# Editing a nanobody against an HMA domain-containing protein

The target is an HMA domain-containing protein from unclassified Spirochaetota, or possibly one domain of it.

Target sequence: MGHCSGCDGNCSGESCDTHSHGDCGGCEDITLTIKNFSQEAGRASLKMLSRFTAVKKSRLSGNKLLFKLASPSEITRIKSFLKDKGIQLV

Starting nanobody: QVQLVESGGGLVQAGGSLRLSCAASGFLSNIIEMGWYRQAPGKEREFVAAIIVKSGSTYYADSVKGRFTISRDNAKNTVYLQMNSLKPEDTAVYYCAVEKALRPGTPESNYYWGQGTQVTVSS

Here is the predicted structure of the unmutated complex.
């Protein structure tokens, strides 16, 4: 079991994610739910998140878009960008 | 279906400025975004700046924030990239890009690209 969150970024064996090279010690875990989900919307959403360097480790889980956010103030711009691009969020 | 013509590229000294223009024509319905990408030799094409047509919101790559400004002339379907404080690492072919929705209100889209304009920043 790993100890993490605020570690040196090389947590192992615990709930920490050890795969981040940029260290996200101040990152928030973000979950956004895609309304009327499709694989196309999911893949498009991941590509759209790549526009934001504050976004780390983005992935899909079902109809949910999961990522770590290094700059909490960016969440409003990220949600607006996704909506502008046609992604419907719950 | 969409034609894009870039202009304004050239050779400039580090610290200098250039203004790129891109005139869009053809079938311009359902445009989501207009913007600029660039590709340096041996590198993948990377995002530079974009403006969302409906909202007017602008987005920039971190490497250009504070130095580059994107703007749009709605009447002429023209987008501009004002590039200030240019650095040698900004050297690349700059491509105008337009994203059109495949259907209104959906995330599926096609990208249309211009021919590119060379920007070279000497040290």
């Amino acid at each position: 079991m790993g100890h993490c969150s605020g570690c040196d970024g090389n947590c192992s064996g615990e709930s920490c994610d050890t795969h981040s090279h940029g260290d996200c010690g101040g990152c928030e875990d973000i979950t956004l739910t895609i309304k009327n989900f499709s694989q196309e919307a999911g893949r498009a959403s991941l590509k759209m998140l790549s526009r934001f360097t504050a976004v780390k480790k983005s992935r899909l889980s079902g109809n949910k878009l999961l990522f770590k956010l290094a700059s909490p103030s960016e969440i409003t711009r990220i949600k607006s960008f996704l909506k502008d691009k046609g992604i419907q969020l719950v | 279906q969409v034609q894009l013509v870039e202009s304004g590229g050239g050779l400039v000294q580090a610290g200098g400025s250039l203004r790129l223009s891109c005139a869009a024509s053809g079938f311009l319905s359902n445009i989501i975004e207009m913007g600029w990408y660039r590709q340096a030799p041996g590198k993948e094409r990377e995002f530079v700046a974009a403006i969302i047509v409906k909202s007017g919101s602008t987005y920039y790559a971190d490497s250009v924030k504070g130095r580059f400004t994107i703007s749009r002339d709605n009447a002429k379907n023209t987008v501009y990239l004002q590039m200030n404080s240019l650095k040698p690492e900004d050297t690349a072919v700059y491509y105008c890009a337009v994203e059109k929705a495949l259907r209104p209100g959906t995330p599926e889209s096609n990208y249309y690209w211009g021919q590119g304009t060379q920007v070279t920043v000497s040290s």

The site is mostly helical. It mixes basic target residues (Arg51, Arg77, Lys85) with acidic ones (Glu40, Glu74, Asp84) and nonpolar ones such as Ala41, Phe81 and Ile87. Numbering runs sequentially along each chain and follows no antibody scheme.

All structures and binding effects here are computed predictions, not laboratory measurements. Each design makes one edit to the incumbent, the best nanobody so far, and is compared with it.

## Glu108Arg

Binder Glu108, in CDR3, rests against the like-charged target Glu40. Would you expect Glu108Arg to loosen the binder's hold?

Result: No, the predicted hold is about the same, and the starting design remains the incumbent. Arg108 forms a salt bridge with Glu40, but the cost of shedding water and ordering a long side chain may offset the attraction.

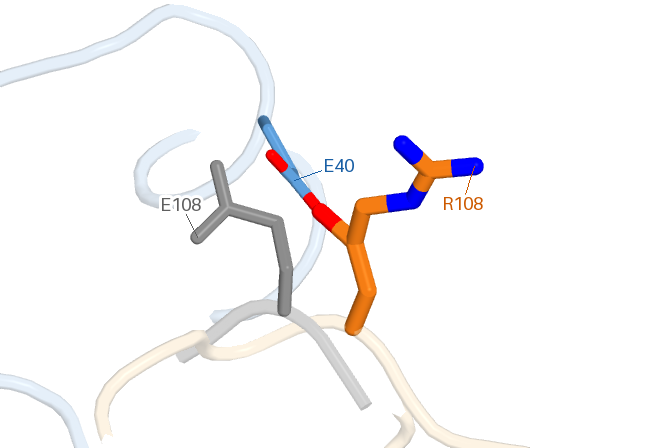
Glu108Arg beside target Glu40, with the old side chain gray, the new one orange and the target blue. Dashes in these pictures mark polar contacts in a single prediction; the text counts only contacts that most of the models share.

## Thr58Glu

Binder Thr58, in CDR2, makes a backbone hydrogen bond to target Arg77. Is Thr58Glu a favourable change for binding?

Result: No, it is predicted to be unfavourable. The backbone bond survives, but no salt bridge forms, and binder Pro107 loses contact with target Ala41 and Ile87. The edit may disturb how the binder sits.

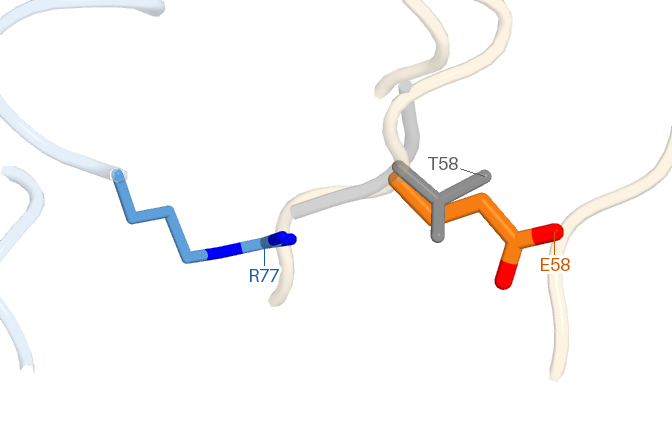
Thr58Glu with target Arg77.

## Tyr59Trp

Binder Tyr59, in CDR2, lies against target Phe52, Arg77 and Phe81. Does Tyr59Trp send binding up, send it down or leave it flat?

Result: Down, by prediction. Tryptophan touches the same residues, so the contacts do not explain the decline. Its larger ring may fit less comfortably.

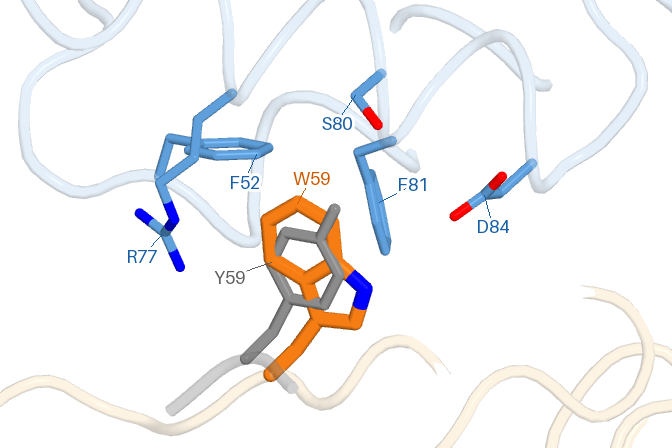
Tyr59Trp among target Phe52, Arg77, Ser80, Phe81 and Asp84.

## Glu33Arg

Binder Glu33, in CDR1, forms salt bridges with target Arg51 and Lys85. Does Glu33Arg outperform the incumbent at binding?

Result: No, it is predicted to underperform by a wide margin. No reliable bound arrangement emerges. Reversing the charge probably replaces attraction to these basic residues with repulsion.

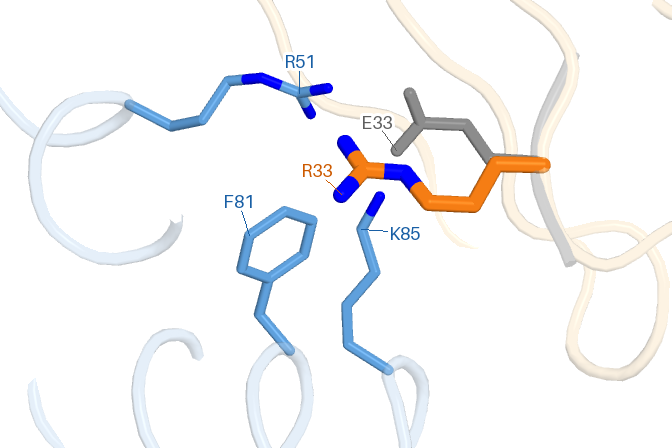
Glu33Arg laid onto the incumbent's pose, with target Arg51, Phe81 and Lys85.

## Ser55Gly

Binder Ser55, in CDR2, hydrogen-bonds to target Asp84. What is the effect of Ser55Gly on binding?

Result: Negative, as modelled. Glycine makes no lasting contact with the target. Removing the hydroxyl likely deprives Asp84 of a partner, and the loop may also become more flexible.

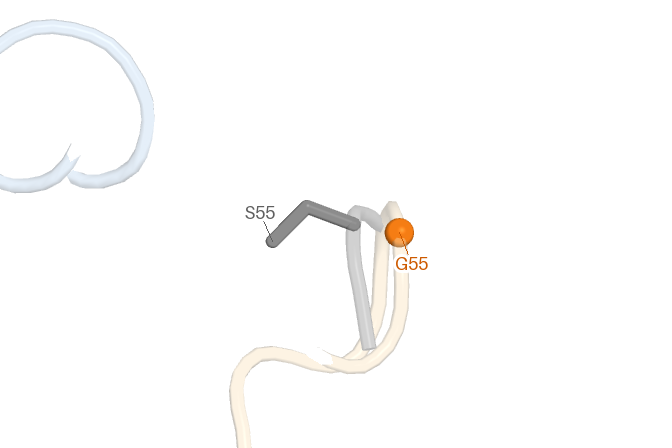
Ser55Gly with the old binder laid onto the new pose and no target residue near enough to draw.

## Ser55His

Histidine could also donate a hydrogen bond, as binder Ser55 does to target Asp84. Would you expect Ser55His to loosen the hold?

Result: Yes, the predicted hold loosens. His55 still bonds to Asp84, so that bond alone is not enough. Taken with the glycine design, this suggests that the position suits a side chain both small and polar.

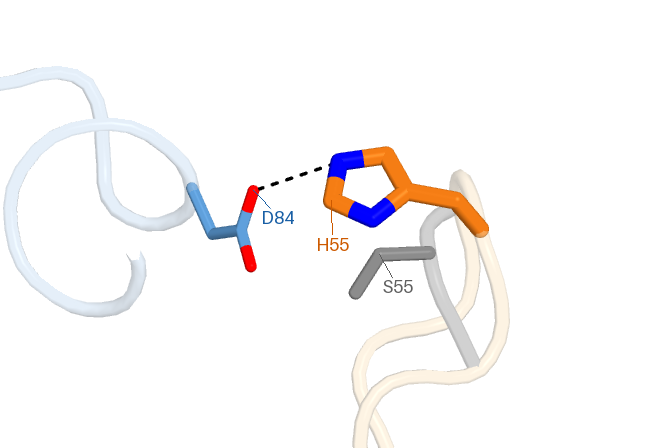
Ser55His with target Asp84.

## Glu99Gln

Binder Glu99, in CDR3, forms a salt bridge with target Lys85. Could you say whether Glu99Gln is favourable for binding?

Result: The prediction is unfavourable. Gln99 keeps a hydrogen bond to Lys85, but the salt bridge is gone. Since glutamine is nearly the same size as glutamate, the missing charge is the likely cause.

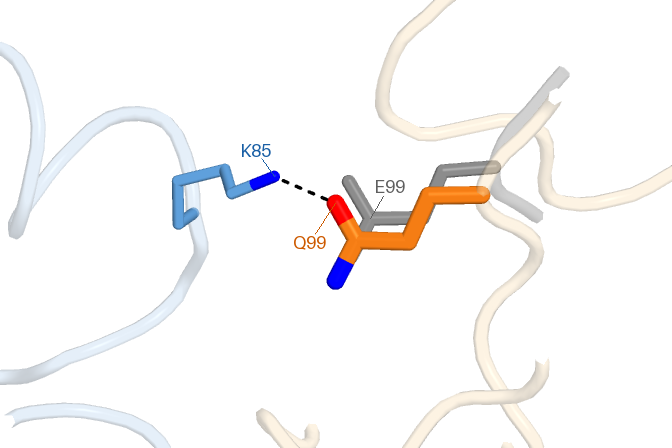
Glu99Gln with target Lys85.

## Asn110Ser

Binder Asn110, in CDR3, has no consistent contact with the target. Up, down or flat: how does Asn110Ser affect binding?

Result: Flat in the prediction, so the edit is not kept. Serine finds no lasting partner either, and exchanging these small polar residues probably changes little.

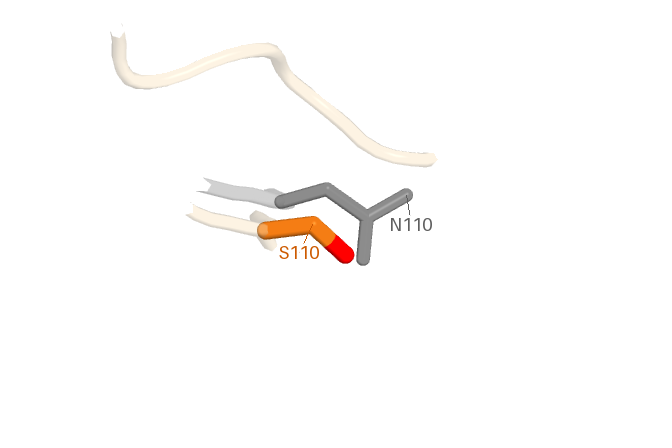
Asn110Ser, with no target residue close enough to show.

## Ile52Val

Binder Ile52, in CDR2, sits against target Phe81 and Asp84. Does Ile52Val bind better than the incumbent?

Result: No, it is computed to underperform. Valine still touches Asp84 but no longer reaches Phe81. Being one carbon shorter, it probably gives up useful nonpolar contact with the ring.

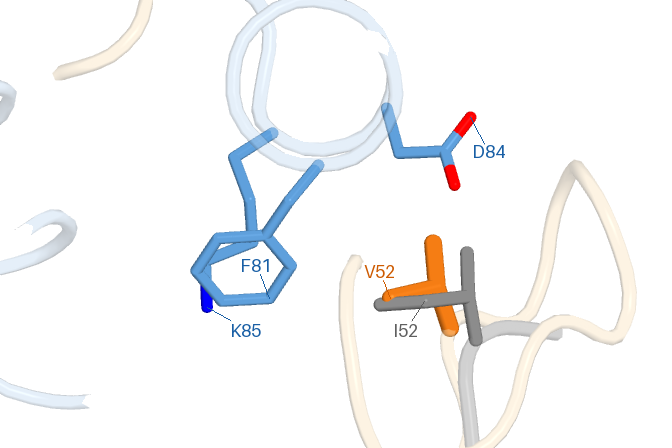
Ile52Val with target Phe81, Asp84 and Lys85.

## Glu33Ile

Glu33Ile puts a branched, nonpolar side chain where the binder's glutamate pairs with target Arg51 and Lys85. What is its effect on binding?

Result: Strongly negative, by prediction. The binder cannot be placed with confidence. Isoleucine adds no positive charge, which suggests that losing the salt bridges is damaging even without repulsion.

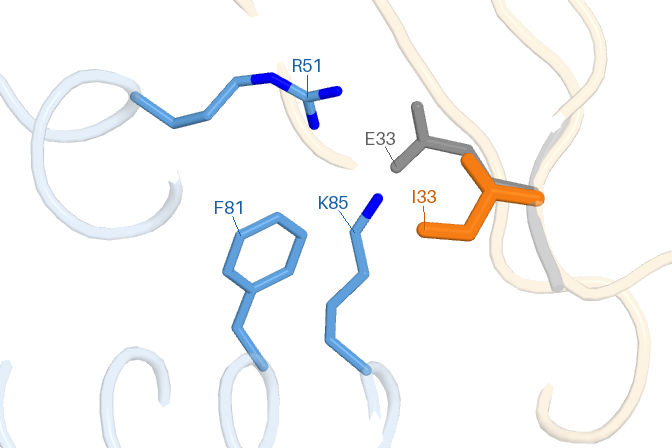
Glu33Ile overlaid on the incumbent's pose, with target Arg51, Phe81 and Lys85.

## Glu33Tyr

Tyrosine offers target Arg51 and Lys85 a ring and a hydroxyl in place of binder Glu33's carboxylate. Would you expect Glu33Tyr to loosen the hold?

Result: Yes, the modelled hold loosens greatly, and the bound position is again uncertain. Aromatic rings can attract cations, but here that seems a poor substitute for a negative charge.

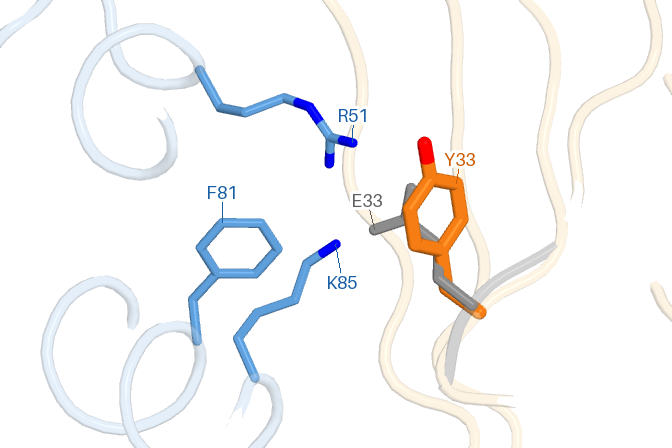
Glu33Tyr laid onto the incumbent's pose, with target Arg51, Phe81 and Lys85.

## Glu33Trp

Glu33Trp exchanges the same binder glutamate, the partner of target Arg51 and Lys85, for the largest aromatic side chain. Is this favourable for binding?

Result: No, it is predicted to be unfavourable. The binder adopts a different pose, in which Trp33 touches and hydrogen-bonds to target Ser73. Together, the replacements suggest that glutamate anchors the original orientation.

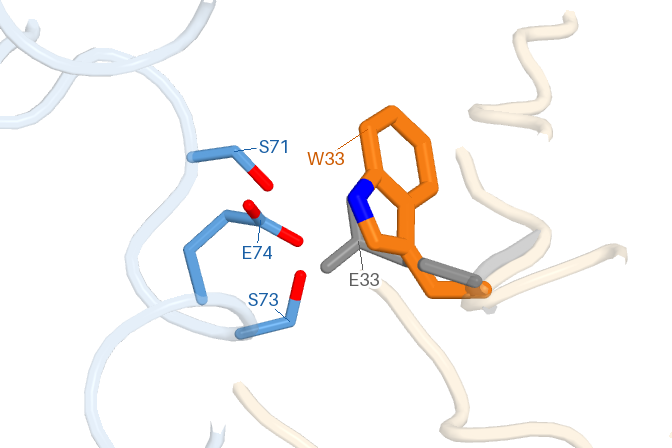
Glu33Trp with the old binder laid onto the new pose, beside target Ser71, Ser73 and Glu74.

## Glu108Asn

Glu108Asn puts a neutral amide where binder Glu108 meets the acidic target Glu40. Is binding up, down or flat?

Result: Flat, as computed, so the starting design is still the incumbent. Asn108 touches Glu40 and hydrogen-bonds to it. Neither neutralising nor reversing the charge helps, suggesting that the original repulsion costs little.

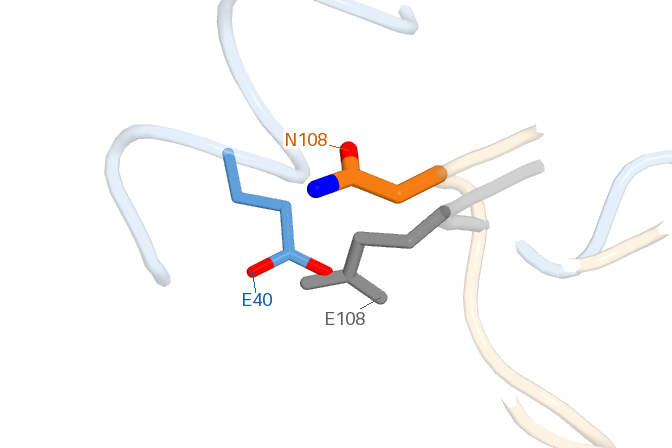
Glu108Asn with target Glu40.

## Pro107Phe

Binder Pro107, in CDR3, touches target Ala41 and Ile87. Does Pro107Phe outperform the incumbent at binding?

Result: Yes, it is predicted to outperform, and this design becomes the incumbent. Phe107 keeps those contacts, extends to target Glu40, Ala44, Met48 and Gly86, and makes a backbone hydrogen bond to Glu40. The ring probably covers a largely nonpolar patch that proline only partly reaches.

CDR2 contacts also shift, which may contribute. Binder Ser57 gains a hydrogen bond to target Asp84, and binder Tyr59 bonds to the backbone of target Ser80 and Phe81 while leaving Phe52. Binder Thr58 loses its bond to target Arg77.

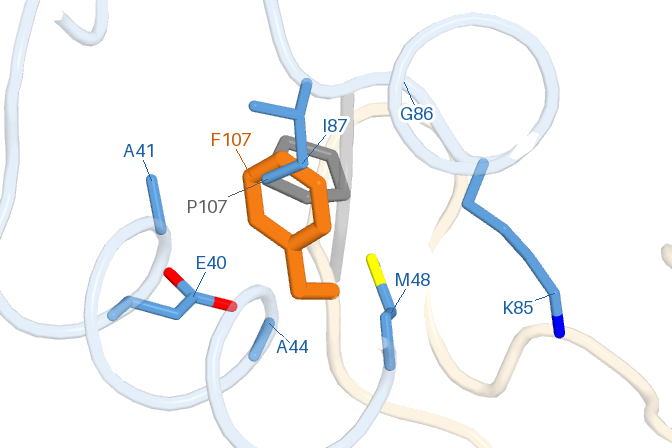
Pro107Phe among target Glu40, Ala41, Ala44, Met48, Lys85, Gly86 and Ile87.

## Asn110Ile

With Phe107 in place, binder Asn110 still has no regular partner on the target. What is the effect of Asn110Ile on binding?

Result: Positive, by prediction, and the incumbent becomes Pro107Phe + Asn110Ile. Ile110 makes no lasting target contact either, so direct contacts do not explain the gain. Elsewhere, binder Thr58 regains its backbone bond to target Arg77, and like-charge encounters disappear between binder Lys65 and target Arg77 and between binder Glu108 and target Glu40. An indirect effect on loop shape is possible.

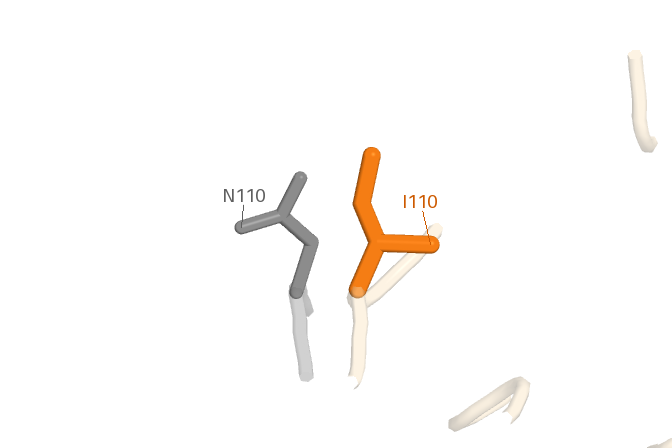
Asn110Ile, with no target residue near enough to draw.

## Tyr59Arg

Binder Tyr59 now rests on target Arg77 and Phe81, and hydrogen-bonds to Asp84 and the Phe81 backbone. Would you expect Tyr59Arg to loosen the hold?

Result: Yes, the predicted hold loosens sharply, and the edit is dropped. No dependable pose is found. Arginine removes the ring and may be repelled by Arg77. Since tryptophan also fares worse, tyrosine's particular size and hydroxyl may both matter.

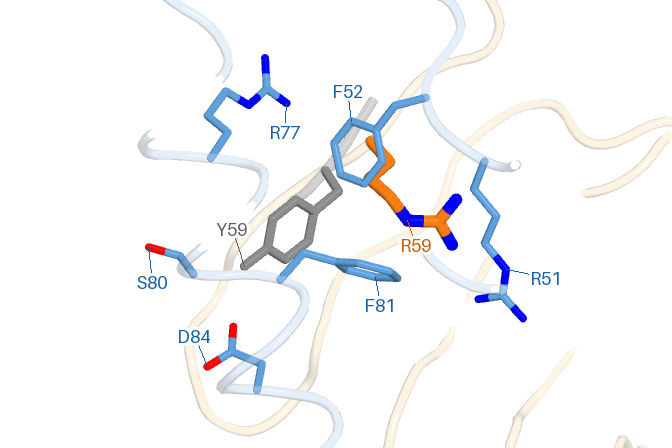
Tyr59Arg laid onto the incumbent's pose, with target Arg51, Phe52, Arg77, Ser80, Phe81 and Asp84.

## Ser57Asn

Binder Ser57, in CDR2, hydrogen-bonds to target Asp84. Is Ser57Asn a favourable change for binding?

Result: Yes, it is predicted to be favourable, and it is carried forward. Asn57 keeps the hydrogen bond and also nestles against Asp84. The larger amide probably adds close contact while still satisfying the carboxylate.

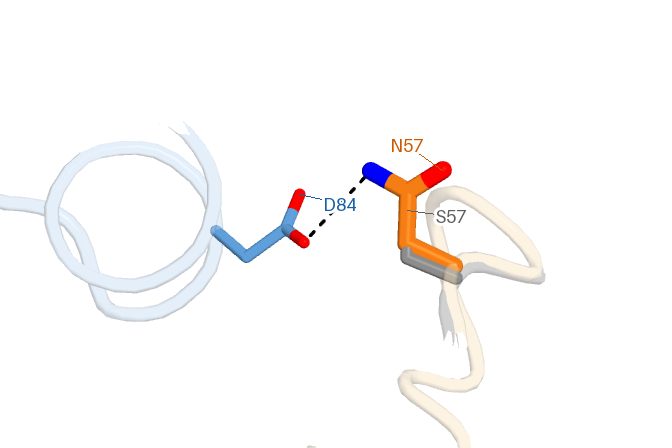
Ser57Asn with target Asp84.

## Ser57Asn + Pro107Phe + Asn110Ile

The overall best design carries these edits together. It is predicted to bind far better than the starting nanobody, and its interface is modelled with confidence.

Final sequence: QVQLVESGGGLVQAGGSLRLSCAASGFLSNIIEMGWYRQAPGKEREFVAAIIVKSGNTYYADSVKGRFTISRDNAKNTVYLQMNSLKPEDTAVYYCAVEKALRPGTFESIYYWGQGTQVTVSS

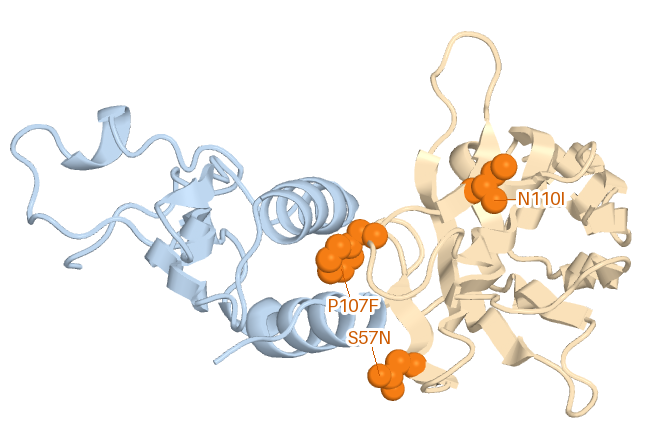
The whole final complex, with the target pale blue, the binder pale orange and the side chains from Ser57Asn + Pro107Phe + Asn110Ile as orange spheres.

## What does this target want from a binder?

The predictions favour negative charge facing target Arg51 and Lys85. Binder Glu33 pairs with both residues, and Glu99 adds a salt bridge to Lys85. The binder's framework residues Tyr37 and Phe47 also meet Arg51, although no edit tests them.

Around target Phe81 and Asp84, they favour a closely fitted CDR2: isoleucine at 52, compact hydrogen-bond donors in Ser55 and Asn57, and tyrosine at 59. Ile52 touches only Asp84 in the final model, so its reach to Phe81 may matter less there. In CDR3, they favour phenylalanine at 107, over the target's nonpolar Ala41, Ala44, Met48 and Ile87, and isoleucine at 110, for reasons that remain unclear.

The predictions argue against removing the binder's charge at 33 or 99, shortening Ile52, placing glycine or histidine at 55 or glutamate at 58, and exchanging Tyr59 for tryptophan or arginine. They also give little reason to pursue target Glu40 from position 108, where a new salt bridge or hydrogen bond leaves expected binding about the same.